Student: The site on replication factor A protein 3 from Polyporales mixes greasy side chains with charged ones. How does a nanobody cover the former without stranding the latter?
The target is: MSDITSPRVNSARLADHVGRHVRLAGKVLKVAGDAAIVEASDGGNVEVKILGSQAATIKDQYVEIVGQVTEPGVVKMLNCINLGDKLDMAIVDFVVEKWHSPQFSSMF
The starting nanobody is: EVQLVESGGGLVQAGGSLRLSCAASGSVFSRNLMGWYRQAPGKQRVVVASISSSGTADYSNSVKGRFTISRDNAKNTVYLQMNSLKPEDTAVYYCWLYIRGSGFYWGQGTQVTVSS

Computed backbone of the complex, before any changes:
């Protein structure tokens, strides 16, 4: 139950994960039908593709999207974890970069 | 749900020391990273130090050799020992916590003021 199966990323790291599942925390800027725009922790915008009724699961201003990277800058949403109205993006981005650092990756 | 409560801030003369503490409530037993960031007036937030649940610490260049981060896993508490304080260290210091599988948490901050 405590396993982490998907790495956390920011917008700049999406290109390295095409075809893989990731966790993307960010600020919801817009939700429109089959897509959302999420500003990732590094400030980059990510297009999040949404199937049908899944749009209703995006409820908070800050979310973590669990999804598959289909191309650079685009994530197909599998799940949305609502994080509320406050999230410190500087800390999120720091943790994302530590996650991918060889020096600290084993602690995760 | 996890909550973070900072303490230990205050006013100190340059060259002095302070020790900040941050106690976490709730389930903090999985792999995690705790730390401190600070924000000076008119400046961006910057990470000061971090420490993993296994004890691996990292520091910003501006505080290396002067600050020491440590943790007591039995008490779910992280500490920041700040020595040789400079007026440039004046800021609000925020505790933060990342729990693998749960997410991010941060405190309300504690003021540190270093007078010349």
């Amino acid at each position: 139950m405590s396993d982490i199966t998907s790495p956390r990323v920011n917008s700049a790291r999406l290109a390295d994960h095409v075809g893989r599942h990731v966790r993307l925390a960010g600020k919801v800027l817009k939700v429109a039908g089959d897509a959302a725009i999420v500003e990732a922790s590094d400030g980059g915008n990510v297009e999040v593709k949404i199937l049908g009724s899944q749009a209703a699961t995006i409820k908070d201003q800050y979310v973590e999207i669990v999804g598959q990277v289909t191309e650079p800058g685009v994530v197909k949403m599998l799940n949305c974890i609502n994080l509320g109205d406050k999230l410190d993006m500087a800390i999120v981005d720091f943790v994302v970069e530590k996650w991918h650092s060889p020096q600290f990756s084993s602690m995760f | 749900e996890v909550q973070l409560v900072e303490s230990g801030g205050g006013l100190v003369q340059a060259g002095g020391s302070l020790r900040l503490s941050c106690a976490a409530s709730g389930s903090v037993f999985s792999r995690n990273l705790m730390g401190w960031y600070r924000q000076a007036p008119g400046k961006q937030r910057v990470v000061v130090a971090s420490i993993s649940s296994s004890g691996t610490a990292d520091y910003s260049n501006s505080v290396k050799g002067r600050f020491t981060i440590s943790r007591d896993n039995a008490k779910n508490t992280v500490y920041l020992q700040m020595n040789s304080l400079k007026p440039e260290d004046t800021a609000v210091y925020y505790c933060w916590l990342y729990i693998r599988g749960s997410g991010f948490y941060w405190g309300q901050g504690t003021q540190v003021t270093v007078s010349s």

Tutor: Numbering runs sequentially along each chain, not by an antibody scheme. At the start, binder W96 rests on the target's helical I91, F94 and V95, while binder R45 and D58 form salt bridges with target D88 and K98. All structures and binding effects here are computed, not measured. Each mutant is built on the current lead, and substitutions always refer to the binder.

Student: Does Y98K/R100K, in CDR3, make it a weaker binder?

Tutor: Yes, it is predicted to be weaker. Y98 hydrogen-bonds to target R8 and touches V95, W99 and F108, while R100 bonds to the F108 backbone. The mutant has no reliable pose, but lysine may be unwelcome beside the positive R8.

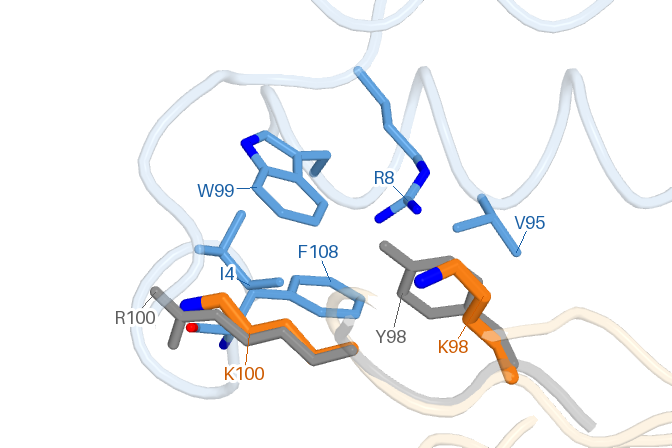
Y98K/R100K laid onto the earlier pose near target R8, V95 and F108, with old side chains gray, new ones orange and target residues blue. The close-ups each come from a single predicted structure, whose polar contacts are dashed; a bond that most other predictions lack is treated as absent in the text.

Student: If R100A were made, would binding suffer?

Tutor: No, it is expected to hold steady. Alanine cannot keep the arginine's side-chain contacts with target F108, so these seem dispensable, though the mutant's pose is uncertain.

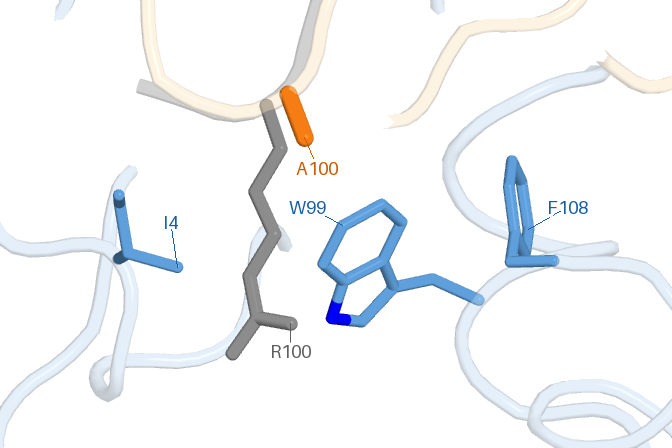
R100A near target I4, W99 and F108.

Student: How would you categorise R100I/F104W?

Tutor: As affinity-enhancing in the prediction, so it becomes the current lead. I100 trades the backbone hydrogen bond for nonpolar contact with target W99 and F108. W104 keeps the phenylalanine's contacts with target L87, V92 and V95 and also reaches A25 and E64. Both plausibly bury more surface, but their shares cannot be separated.

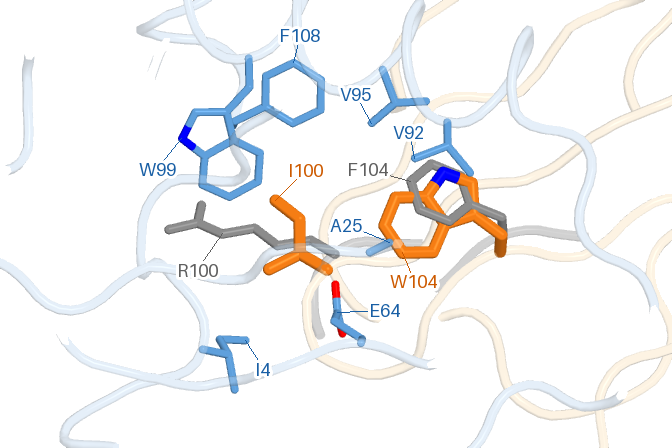
R100I/F104W with target A25, E64, V92, W99 and F108.

Student: Should Y98W/I100K be considered a gain-of-binding mutant?

Tutor: No, it is predicted to lose binding. Tryptophan lacks the hydroxyl that Y98 offers target R8, and lysine puts a charge where I100 meets the rings of W99 and F108. Either could hurt, and no dependable pose settles it.

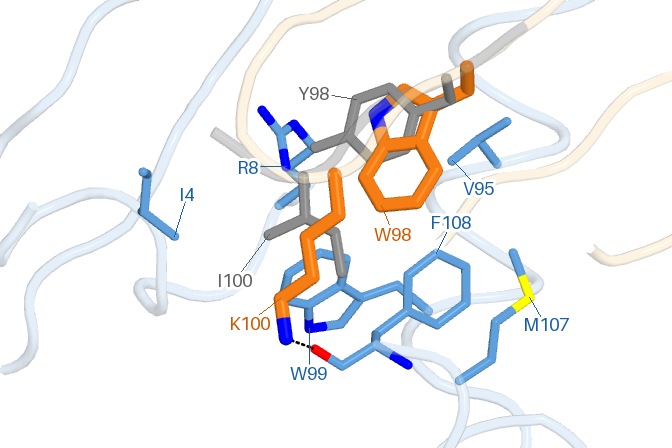
Y98W/I100K near target R8, V95, W99 and F108.

Student: Assuming I100L/W104F were built, would it beat the current lead?

Tutor: Probably not; it is predicted to fall short. Its pose is unresolved, but the smaller ring presumably gives up the reach to target A25 and E64, and leucine branches differently against W99 and F108.

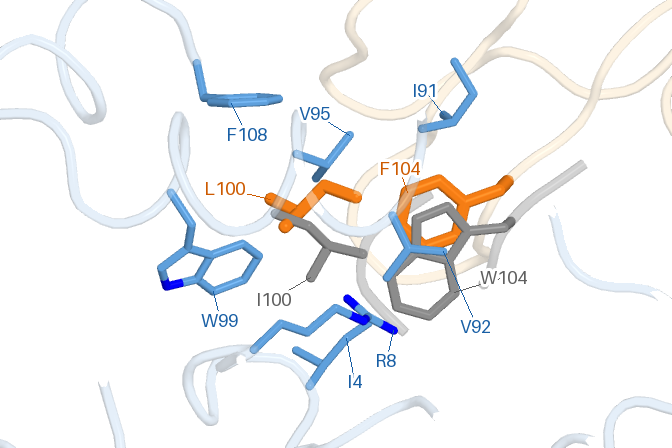
I100L/W104F near target V92, V95, W99 and F108.

Student: Is binding lower or higher after S54G, in CDR2?

Tutor: Neither; computed binding is essentially the same. Serine and glycine both only graze target M107. Binder W104 loses touch with target A25 and E64 at no evident cost, and the lead keeps its serine.

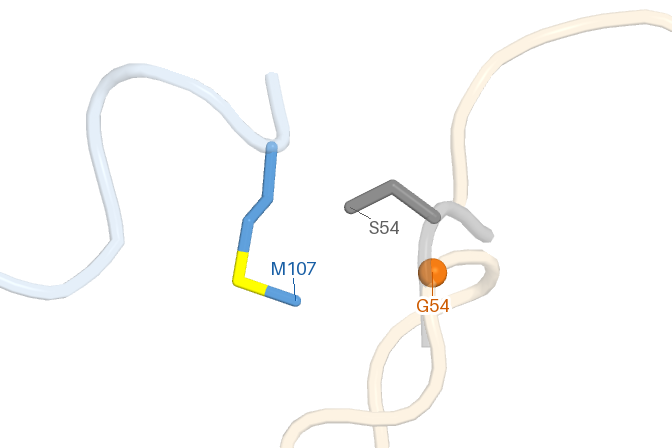
S54G beside target M107.

Student: Does L33Y/D58Y weaken the binder?

Tutor: Yes, the predicted loss is large. L33, in CDR1, lies against target F94, K98 and F108, and D58, in CDR2, pairs with K98. Tyrosine cannot make that salt bridge, a plausible cause, but without a credible pose neither substitution is cleared.

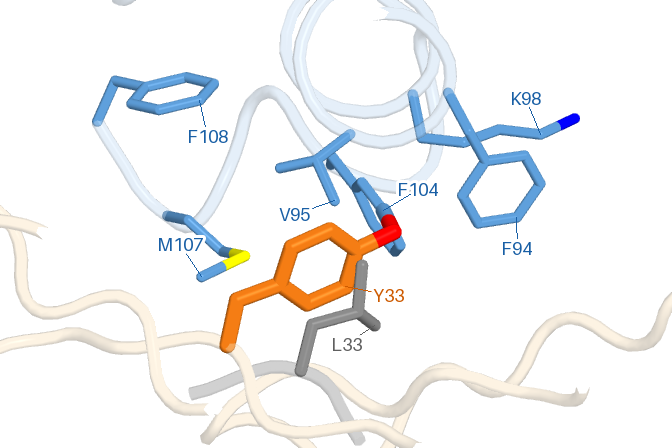
L33Y near target F94, K98 and F108.

Student: With D58E/I100Y, would binding suffer?

Tutor: Yes, it is expected to suffer. Glutamate keeps the charge facing target K98 but is longer, and tyrosine is bulkier than the isoleucine against W99 and F108. A poorer fit is possible at either spot, though the pose is too doubtful to tell.

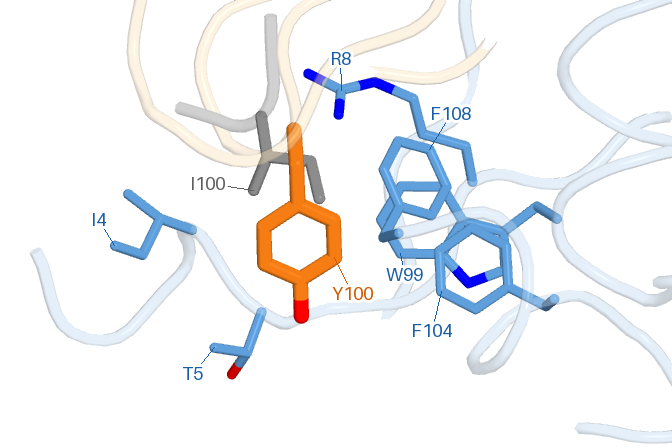
I100Y near target R8, W99 and F108.

Student: Which category fits L33W/T56Y?

Tutor: Affinity-enhancing, by prediction, and both substitutions carry forward. W33 leaves target F94 but spans V95, K98, F104, M107 and F108, which probably suits a broad, flat ring. Y56, in CDR2, keeps target M107 and swaps F104 for Q103. Binder S52 also gains a hydrogen bond to the M107 backbone, while R31 loses one to that of F108.

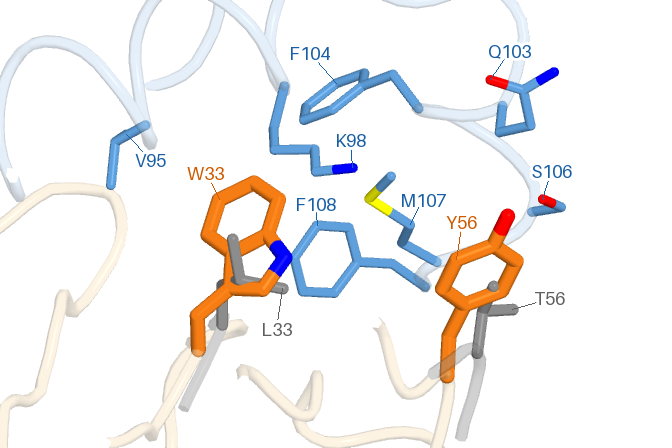
L33W/T56Y with target V95, K98, Q103, M107 and F108.

Student: Does S50R/D58K count as a gain of binding?

Tutor: No, it is modelled as a large loss, with no trustworthy pose. The small S50, in CDR2, sits against target F94, where arginine may not fit. D58K replaces the partner of target K98 with a like charge, probably turning attraction into repulsion.

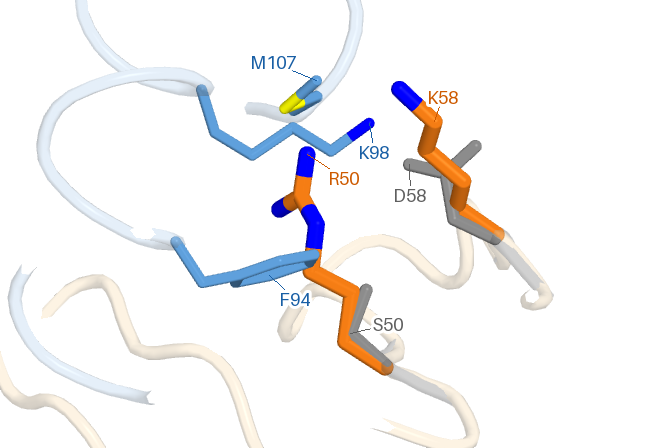
S50R/D58K laid onto the earlier pose near target F94, K98 and M107.

Student: Would S54G, built on the current lead, beat it?

Tutor: Most likely, yes, by the prediction, and it is kept. In this background S54 hydrogen-bonds to the backbone of target M107 and touches F108. G54 instead bonds to M107 backbone to backbone, perhaps helped by glycine's flexibility. The same substitution was neutral when this position only grazed the target, so context appears to matter.

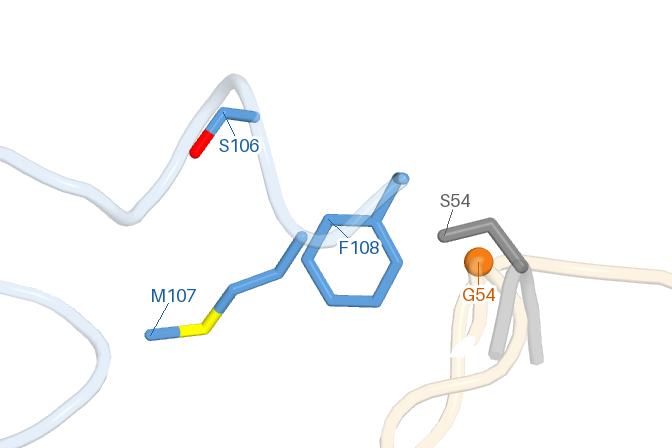
S54G with target S106, M107 and F108.

Student: Is binding lower or higher after R31W/G101W?

Tutor: Far lower, as computed. R31, in CDR1, leans on target F108, and G101, in CDR3, just brushes I4 and R8. The large rings may crowd this edge, or CDR3 may need its glycine; no firm pose distinguishes these ideas.

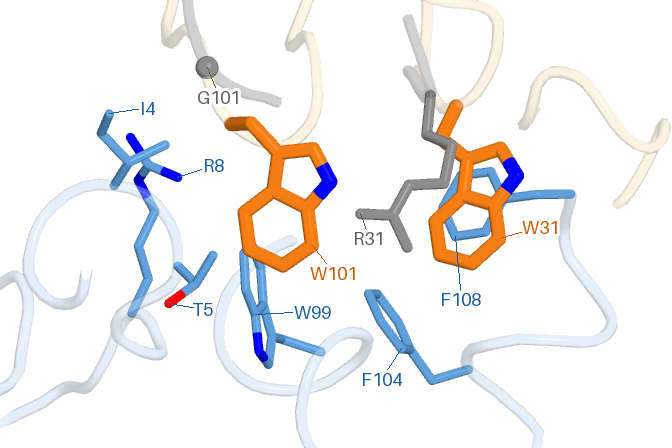
R31W/G101W near target I4, R8 and F108.

Student: Does S52T/A57T, in CDR2, make a weaker binder?

Tutor: No, a stronger one is predicted, and it takes the lead. T52 keeps the hydrogen bond to the target's M107 backbone and, with an extra methyl, also touches F108. Position 57 has no lasting contact either way, so any contribution would be indirect. Binder D58 gains target F94, while G54 loses its backbone bond and R45 some contact with target D88.

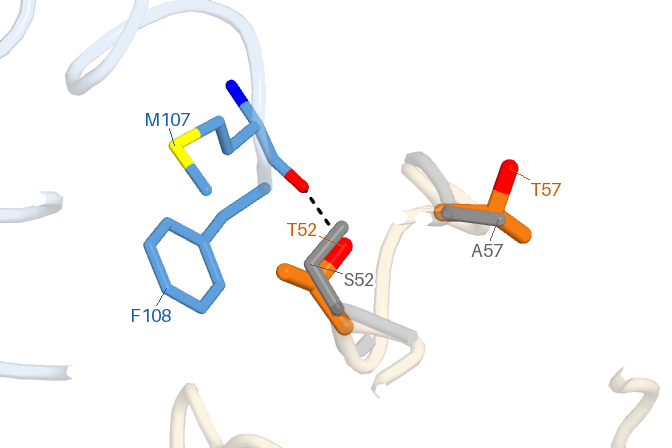
S52T/A57T with target M107 and F108.

Student: If W33L/Y56I were made, would binding suffer?

Tutor: Yes, severely, according to the prediction. W33 covers target V95, F104, M107 and F108, whereas L33 reaches only F94. I56 holds target M107 but lets go of Q103. Binder V47 and D58 lose contacts too, suggesting that the smaller side chains loosen the wider interface.

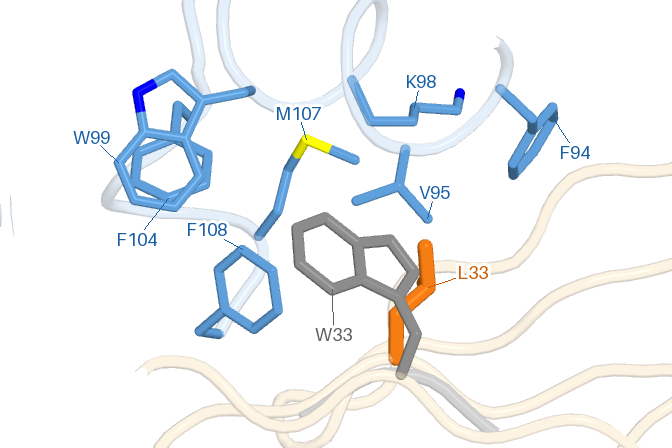
W33L with target F94, V95, F104, M107 and F108.

Student: How would you categorise D58Q/Y98R?

Tutor: Strongly affinity-reducing in the prediction. Glutamine lacks the charge for a salt bridge with target K98, and arginine places a positive charge where Y98 bonds to target R8. Both are plausible causes, but the pose is unreliable.

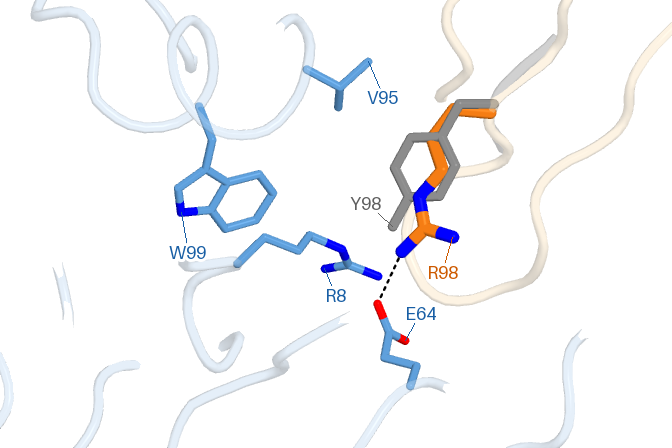
Y98R near target R8, E64, V95 and W99.

Student: Is Y98L/G103Q a gain-of-binding mutant?

Tutor: Yes, it is predicted to gain binding and becomes the current lead. L98 gives up the hydrogen bond to target R8 and the contact with V95, but still lies against R8. Binder Q103, in CDR3, reaches target I81 and L83, where glycine made no steady contact. Binder I100 gains a backbone hydrogen bond to R8, and Y56 bonds to the target's own Q103, though some nonpolar contacts shift or vanish. So the tyrosine is replaceable, at least in this pairing.

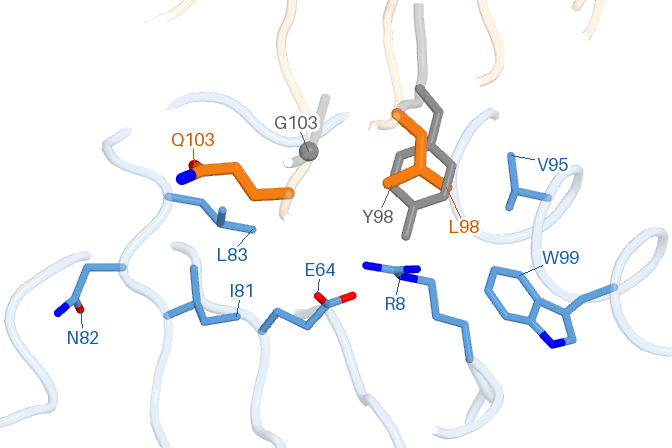
Y98L/G103Q with target R8, I81, L83 and V95.

Student: Assuming R31L/I99L were built, would it beat the current lead?

Tutor: Probably not; they are predicted to be even, so the lead stays. L31 keeps target F108 and adds I4, while binder position 99, in CDR3, hardly meets target R8 with either side chain. An added contact need not bring a benefit.

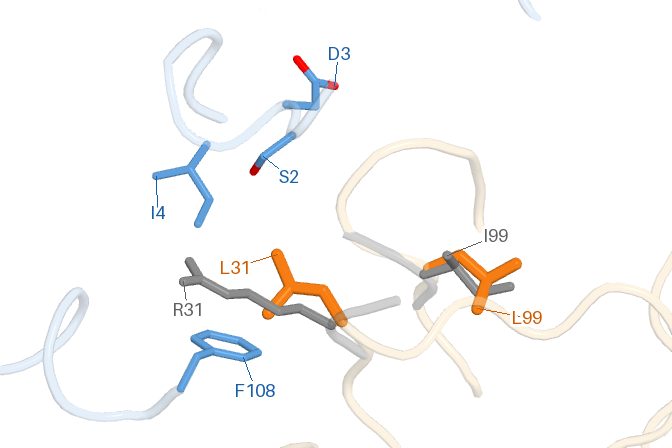
R31L/I99L with target D3, I4 and F108.

Student: Is binding lower or higher after R31N/W33L?

Tutor: Lower, as modelled. N31 still touches target F108, but L33 loses the tryptophan's contacts with F94 and M107, and binder Y56 loses its hydrogen bond to target Q103. Both mutants that restore L33 fall behind, which points to the tryptophan without isolating it.

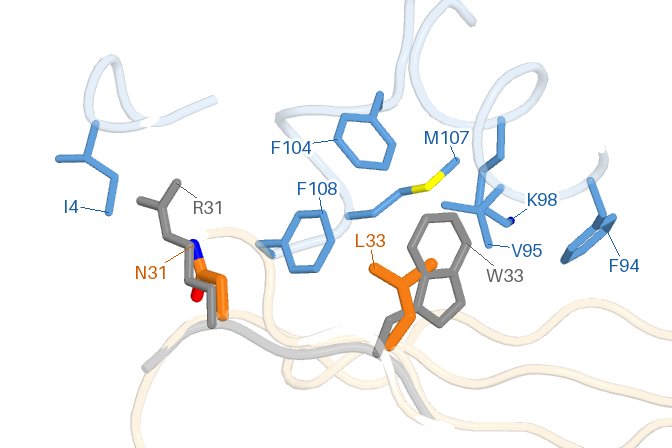
R31N/W33L with target F94, V95, M107 and F108.

Student: Which design is best overall?

Tutor: The one carrying L33W/S52T/S54G/T56Y/A57T/Y98L/R100I/G103Q/F104W. It is predicted to bind far better than the start, with a confidently modelled interface.
Its sequence is: EVQLVESGGGLVQAGGSLRLSCAASGSVFSRNWMGWYRQAPGKQRVVVASITSGGYTDYSNSVKGRFTISRDNAKNTVYLQMNSLKPEDTAVYYCWLLIIGSQWYWGQGTQVTVSS

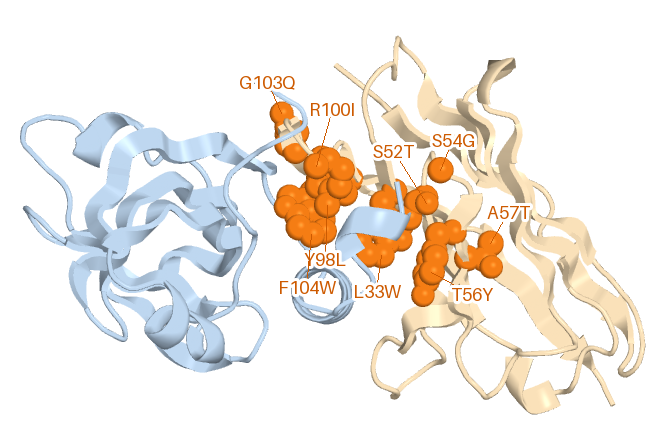
The final complex, with the target pale blue, the binder pale orange and side chains that differ from the start as orange spheres.

Student: What does this target want from a binder?

Tutor: The predictions favor broad nonpolar coverage with polar partners around it. Binder W33 and W96 cover target F94 and V95, with W33 extending to M107 and F108. Binder W104 and W106 cover target L87 and V92, and I100 meets W99 and F108. In CDR2 they favor threonine at 52 for the target's M107 backbone, glycine at 54 and tyrosine at 56 for target Q103. In CDR3, leucine at 98 and glutamine at 103 do well together, against target R8 and the I81 and L83 patch.

They also favor keeping binder R45 opposite target D88, and D58 opposite target K98. Every mutant that replaces D58 falls behind, though always alongside another substitution. With the same caveat, they argue against positive charge at binder 50, 58 or 98, lysine at 100, a return to leucine at 33, and tryptophans at 31 and 101 together.